Designing a minibinder for a NifU C-terminal domain-containing protein

The target, a NIF system FeS cluster assembly NifU C-terminal domain-containing protein from the Terrabacteria group: MLLGMFEEPRIHRVEVSFVGTPPARRVERASGVSEVVIEGSTLRCLVCGSFQPFIEALGGHEVVDLTSVPVLSPARRTSPPVPRSGGDDDT

The starting design, an 83-residue minibinder: SLYVREFPLPNPNIRAFAIYSGGVPFLLFYNARKGRITHLLDLDREPSRRVLDAVKRKNGLTDEELDEVIREAREWIKEVEAQ

This is the structural model for those sequences.
Amino acid sequence: MLLGMFEEPRIHRVEVSFVGTPPARRVERASGVSEVVIEGSTLRCLVCGSFQPFIEALGGHEVVDLTSVPVLSPARRTSPPVPRSGGDDDT
Amino acid sequence: SLYVREFPLPNPNIRAFAIYSGGVPFLLFYNARKGRITHLLDLDREPSRRVLDAVKRKNGLTDEELDEVIREAREWIKEVEAQ
């Protein structure tokens, strides 16, 4: 359950508020992250799959608040999914 | 590598996990009733008062509860780093 790494994950809509400037570039580069929007000290994005790359992208930045919510659709799930770690096979 | 350790809190609806991933230590708060992450605290720095107040308010924690879990998590992170 923790971080959702081991399930066929849904996409999560994530909103993070920071003490200072959000790490937009690092977050944009993180695997599984898309649709990054910055508004002031708030970053919003979608996280598909593991949260681990996203969490690591926040290193060195102080978070005031974080909310994540599952989103149904529209992303394709990793269909026929392969259970291997990282199995992102539905390109 | 990814290392994770739970530190139980008195409120059963809120779970706290220390995470060491890629050399970065975090304390993650999770609302088990809602199935959602509620906060992520950077353990490589002293949290500002603003951040601590937000964590307490959102998770319904007392000062002592939050201070204790942070201390325990930092001790565990040191053990992980020493490996």

The target site includes helical residues M5, F51, Q52, I55, E56 and L58, a loop from G59 to V63, and a strand from V64 to P70, with L2, F6 and V19 nearby. All structures here are predictions, and the binding verdicts are computed from them, not measured. Each mutant carries changes to the binder and is compared with the working design, the best so far. Initially that is the starting design, which cannot be placed reliably on the target.

Problem: How does L2K+I19Q+S48P, in strand 1, strand 2 and a loop, compare with the start?

Solution: It is a poorer predicted binder and is set aside. Two hydrophobic side chains turn polar and the loop gains a rigid proline, but neither design docks convincingly, so contacts offer no explanation.

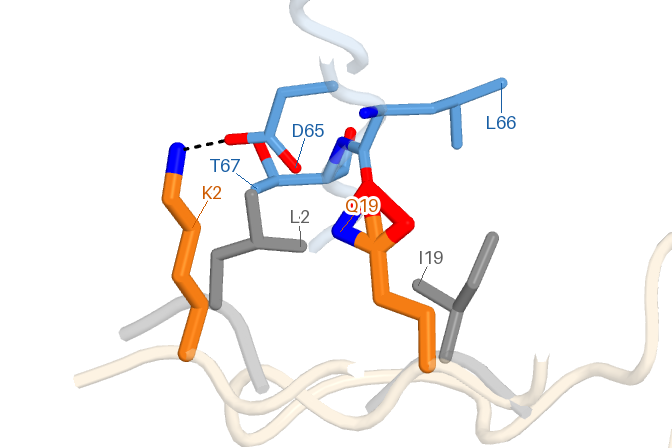
I19Q and L2K with target D65, L66 and T67, showing old side chains in gray, new ones in orange and target residues in blue. These views use one predicted model apiece and draw its polar contacts as dashes; a bond that most other predictions lack is treated as absent in the text.

Problem: What does R36Q+H39N+S48K do, with two changes in strand 4 and one in a loop?

Solution: Predicted binding is greatly improved, and this becomes the working design. A credible complex appears. Binder N39 hydrogen-bonds to the backbone of target V64, a job that suits a short amide. Binder K48 lies against target V19 while its backbone bonds to target E62. Binder Q36 only grazes the target's strand. The changes arrive together, so none can claim the gain alone.

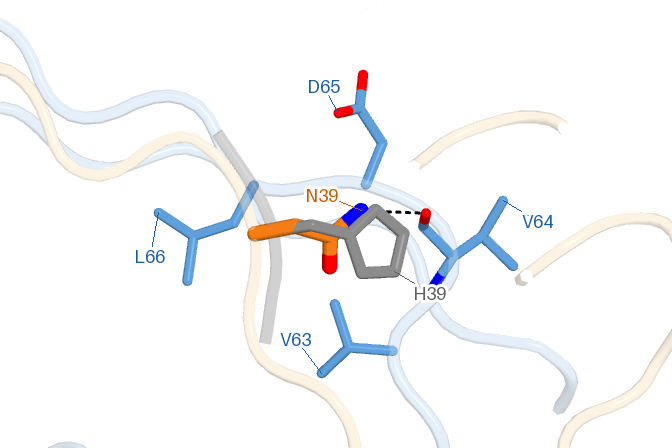
H39N with target V63, V64, D65 and L66.

Problem: What follows from V24N+E46P+A54H, in strand 3, a loop and helix 1?

Solution: Predicted binding is essentially unchanged, so the working design stays. Binder H54 keeps alanine's contact with target V64 and reaches far enough to hydrogen-bond to target D65. However, binder N24 loosens its contact with target G59, and binder R45 loses its hold on target G60 and E62. Gains and losses may cancel.

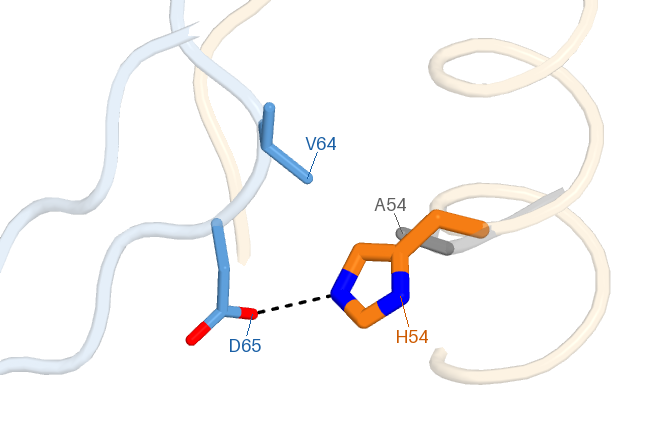
A54H with target V64 and D65.

Problem: How does T38G+N39T+K58F fare, in strand 4 and helix 1?

Solution: Predicted affinity is much lower, and the model can no longer place the binder reliably. Binder K58 had formed a salt bridge with target D65 and hydrogen bonds to target T67 and the L66 backbone. Phenylalanine's side chain can make none of these. The amide of binder N39 also goes, and glycine may loosen the strand.

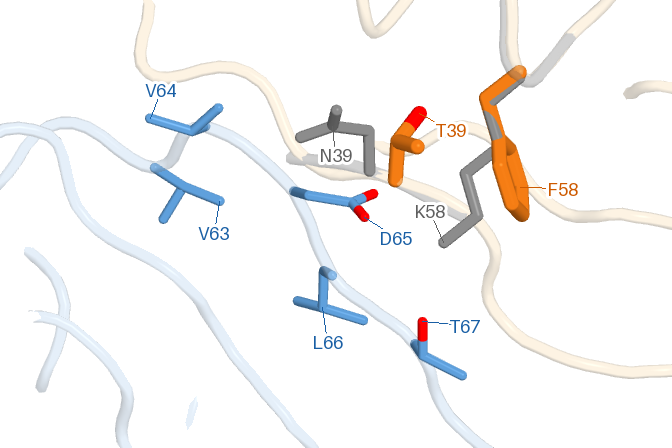
K58F and N39T with target residues V63 to T67.

Problem: What about Q36R+D42N in strand 4, together with A54H?

Solution: Predicted affinity stays about level, and the mutant is not kept. Binder R36 rests on target V69, and binder H54 again bonds to target D65. Binder D42 had only brushed the target's loop, whereas N42 hydrogen-bonds to the backbone of target H61. Added contacts do not guarantee a better prediction.

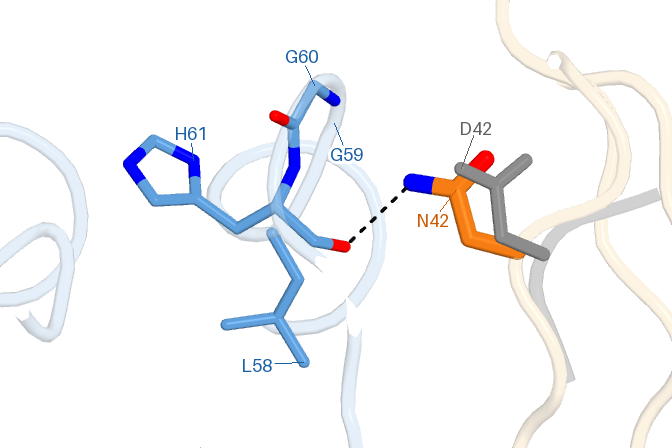
D42N with target residues L58 to H61.

Problem: What is the effect of I19V+P47A+R50K, in strand 2, a loop and helix 1?

Solution: These changes are predicted to weaken binding sharply, leaving no dependable pose. All three original residues touched the target only lightly, so contacts explain little. One possibility is that binder P47 shapes the loop carrying binder R45 and K48.

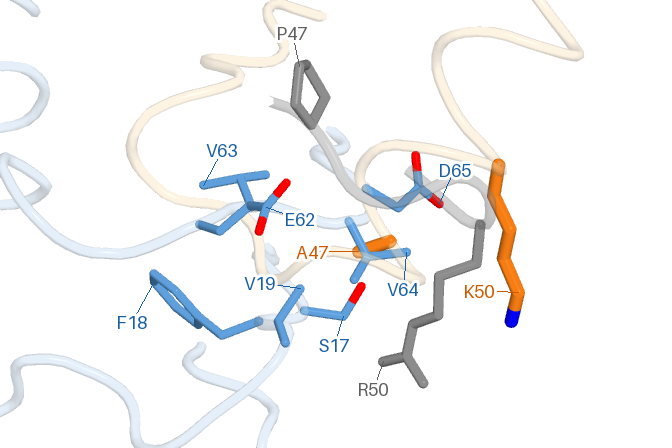
R50K and P47A with target residues S17 to V19 and E62 to D65.

Problem: How does strand 4 respond to Q36L+N39A+L40M?

Solution: The mutant is a far poorer predicted binder, with no trustworthy docking. Alanine's side chain cannot reproduce the bond from binder N39 to the target V64 backbone. Binder L40, which had rested on target I55, also becomes longer and more flexible. Either could matter.

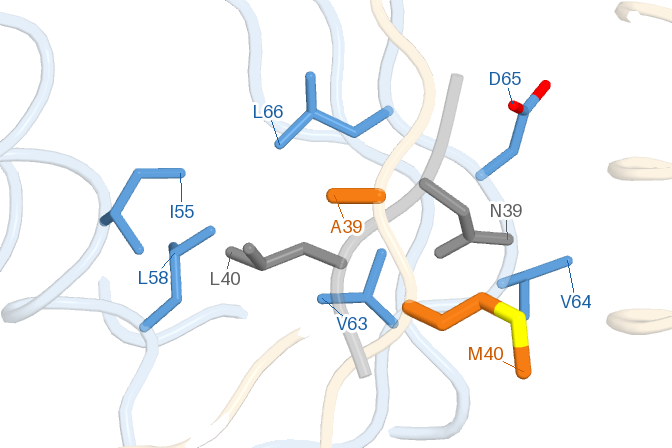
N39A and L40M with target I55, L58 and V63 to L66.

Problem: Where does L40I+R45H+P47H lead, in strand 4 and the following loop?

Solution: Predicted binding is heavily reduced, and the binder's placement becomes uncertain. Binder R45 had reached the backbone of target G60 and lain against the acidic target E62. Histidine is shorter and mostly uncharged. Isoleucine at binder position 40 branches closer to the backbone than leucine and may fit differently against target I55.

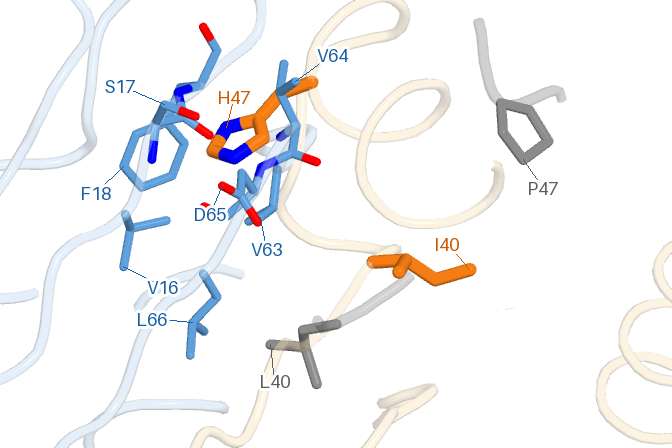
L40I and P47H with target residues V16 to F18 and V63 to L66.

Problem: What happens with V24N+D42N+A54H, in strand 3, strand 4 and helix 1?

Solution: This is a better predicted binder and becomes the working design. Binder N24 keeps valine's contact with target G59. Binder N42 bonds to the target H61 backbone, plausibly because an amide can donate a hydrogen bond where aspartate cannot. Binder H54 bonds to target D65, and binder F26, I37 and L40 gain packing. Each change appeared earlier in a neutral mutant, so the combination seems to matter.

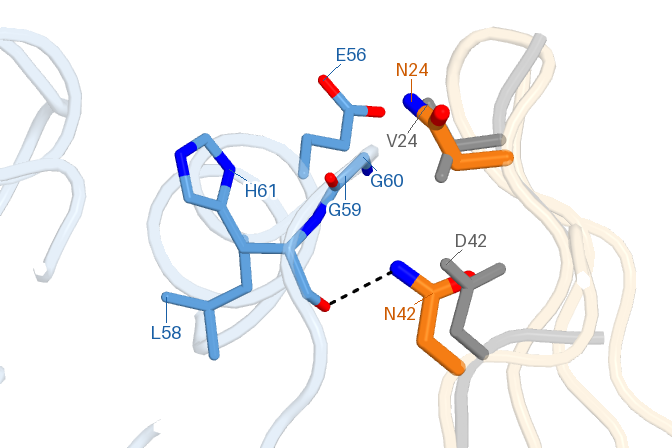
D42N and V24N with target E56 and L58 to H61.

Problem: How does I19L+D44N+K48N compare, in strand 2 and a loop?

Solution: Predicted affinity is far lower. Binder N48 retains the backbone bond to target E62 but loses lysine's packing on target V19 and E62, suggesting that length and perhaps charge count here. Binder N44 still bonds to the target G60 backbone, and L19 remains a light contact. Elsewhere, binder G22 and R45 lose hydrogen bonds.

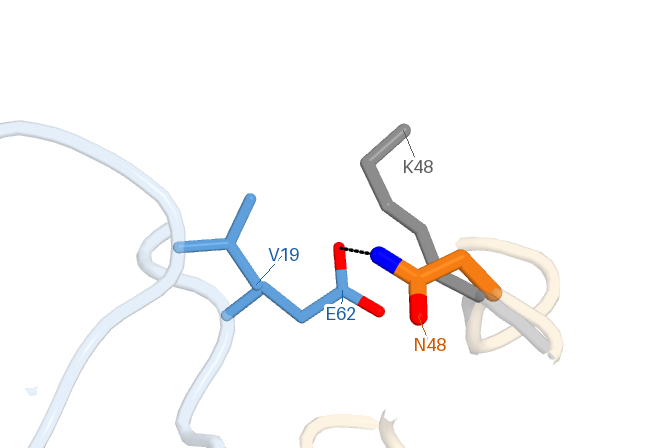
K48N with target V19 and E62.

Problem: What comes of F26L+Y30S in strand 3 with R50Y in helix 1?

Solution: Predicted binding is severely reduced, and no reliable complex emerges. Binder F26 had covered target I55, L58 and G59, while binder Y30 lay on target M5. Replacing both rings with smaller side chains probably leaves this greasy surface poorly filled, though the bulky binder Y50 may contribute.

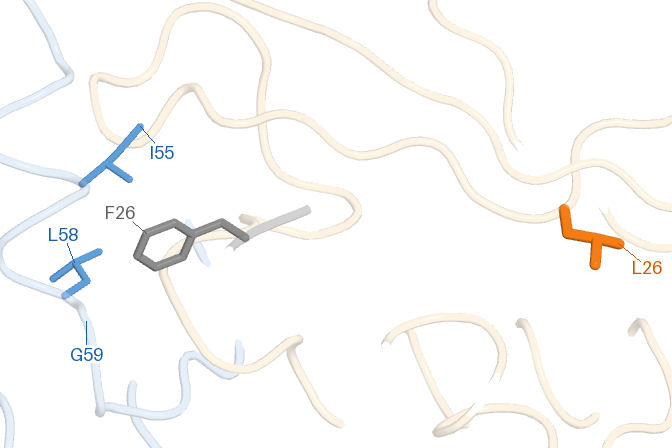
F26L with target I55, L58 and G59.

Problem: What does I37L+L40G+K58H do, in strand 4 and helix 1?

Solution: It is predicted to weaken binding greatly, and the pose becomes doubtful. Binder I37 had nestled among target M5, F51, L66 and S68, and binder L40 against target L66. Leucine reshapes the first contact, and glycine removes the second side chain altogether. At binder position 58, histidine is unlikely to match lysine's salt bridge to target D65.

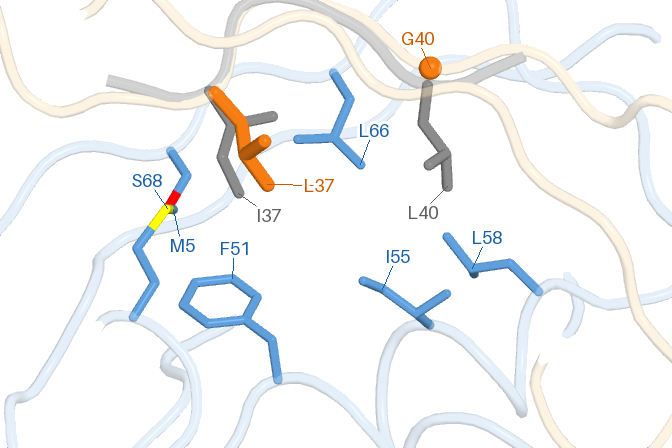
I37L and L40G with target M5, F51, I55, L58, L66 and S68.

Problem: How does Q36M+T38I+D67E perform, in strand 4 and helix 2?

Solution: This is a much poorer predicted binder. Binder M36 gains packing on target V69, binder I38 skims the target as threonine did, and binder E67 makes no lasting contact. Binder K58 loses its bond to the target L66 backbone, but that hardly explains so large a drop.

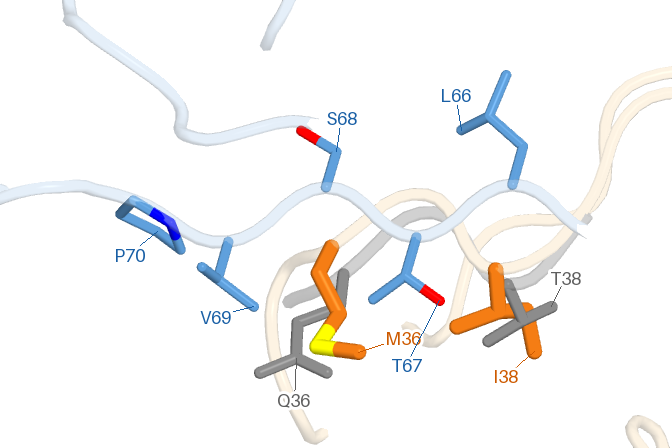
Q36M and T38I with target residues L66 to P70.

Problem: What results from Y20L+S21L in strand 2 with Q36R in strand 4?

Solution: Predicted affinity is higher, and this becomes the working design. Binder S21 had hydrogen-bonded to target Q52 and E56. Leucine instead lies across target Q52, I55 and E56, suggesting that nonpolar coverage of this helix can outweigh those bonds. Binder R36 settles on target P70, while position 20 still makes no steady contact. The gain comes despite binder G22 losing its bond to target E56.

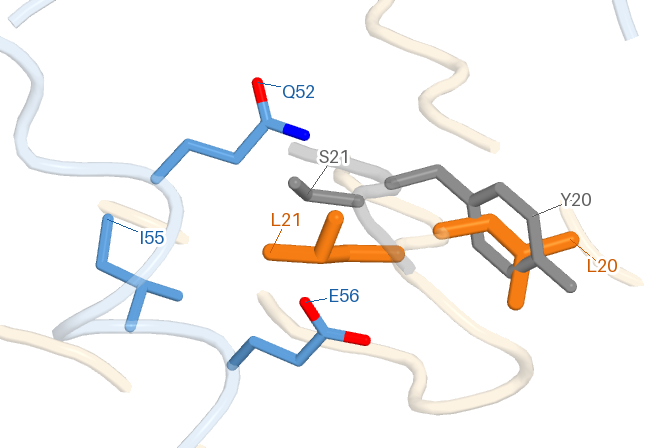
S21L and Y20L with target Q52, I55 and E56.

Problem: What is the outcome of A32V+T38V+D44S, in strand 4 and two loops?

Solution: Predicted binding is reduced. The changed positions touch the target faintly or not at all, before and after. Yet neighboring binder N39 loses its bonds to the backbone of target V64 and L66, so the harm may be indirect.

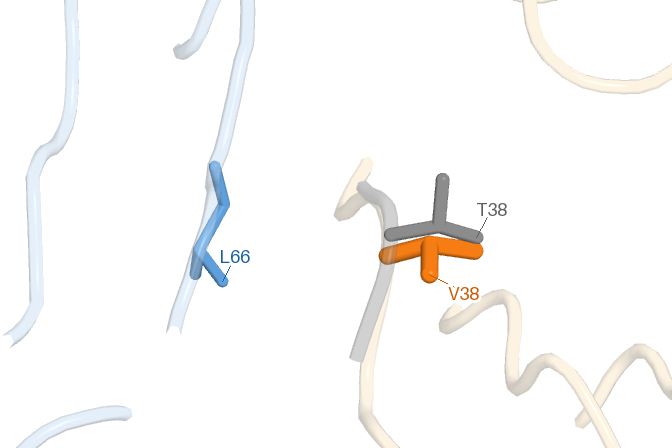
T38V with target L66.

Problem: How does P10S+L21A+T38V fare, in a loop, strand 2 and strand 4?

Solution: Predicted affinity is lower, despite new contacts from binder L28, I37 and N42. Binder S10, like the proline, stays clear of the target. Binder A21 is too short for leucine's packing and merely brushes target I55 and E56. Binder N39 again loses its bond to target L66, hinting that the shared T38V disturbs it.

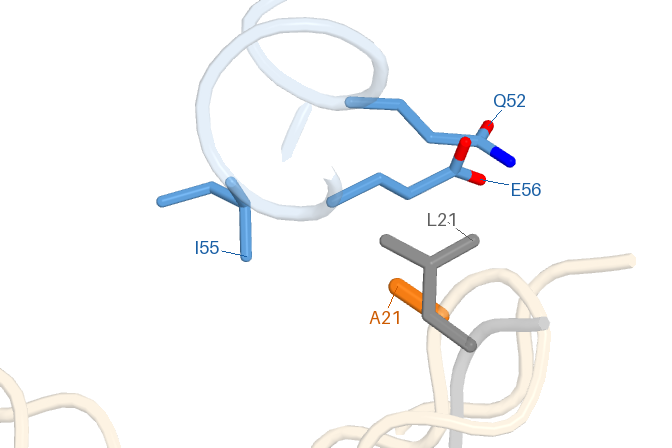
L21A with target Q52, I55 and E56.

The best design overall is the Y20L+S21L+Q36R mutant, a far better predicted binder than the start, with a confidently modelled interface. With position 36 back to arginine, its net changes are Y20L+S21L+V24N+H39N+D42N+S48K+A54H.

Its sequence: SLYVREFPLPNPNIRAFAILLGGNPFLLFYNARKGRITNLLNLDREPKRRVLDHVKRKNGLTDEELDEVIREAREWIKEVEAQ

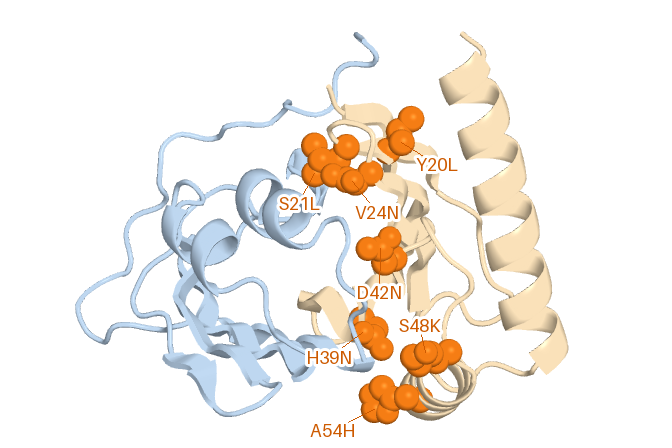
The final complex, with the target in pale blue, the binder in pale orange and side chains that differ from the start as orange spheres.

What does this target want? Changes always came in groups, so single-position preferences are inferences. The predictions favor substantial hydrophobic side chains over the target's helices and L66: binder L21 and F26 around target I55, binder Y30 on target M5 and F6, binder I37 on target F51 and L66, and binder L40 on target I55 and L66.

Along the target's loop and strand, they favor hydrogen-bonding side chains. Binder N39 meets the backbone of target V64 and L66, binder N42 that of target H61, and binder R45 that of target G60. Acidic target residues suit long basic partners, with binder K48 at target E62 and binder K58 at target D65, where binder H54 adds a hydrogen bond.

The predictions argue against shrinking the hydrophobic anchors, replacing binder N39, or shortening or neutralizing binder R45, K48 and K58. Even light contacts deserve caution, since every mutant that replaces binder I19, T38 or P47 is a poorer predicted binder.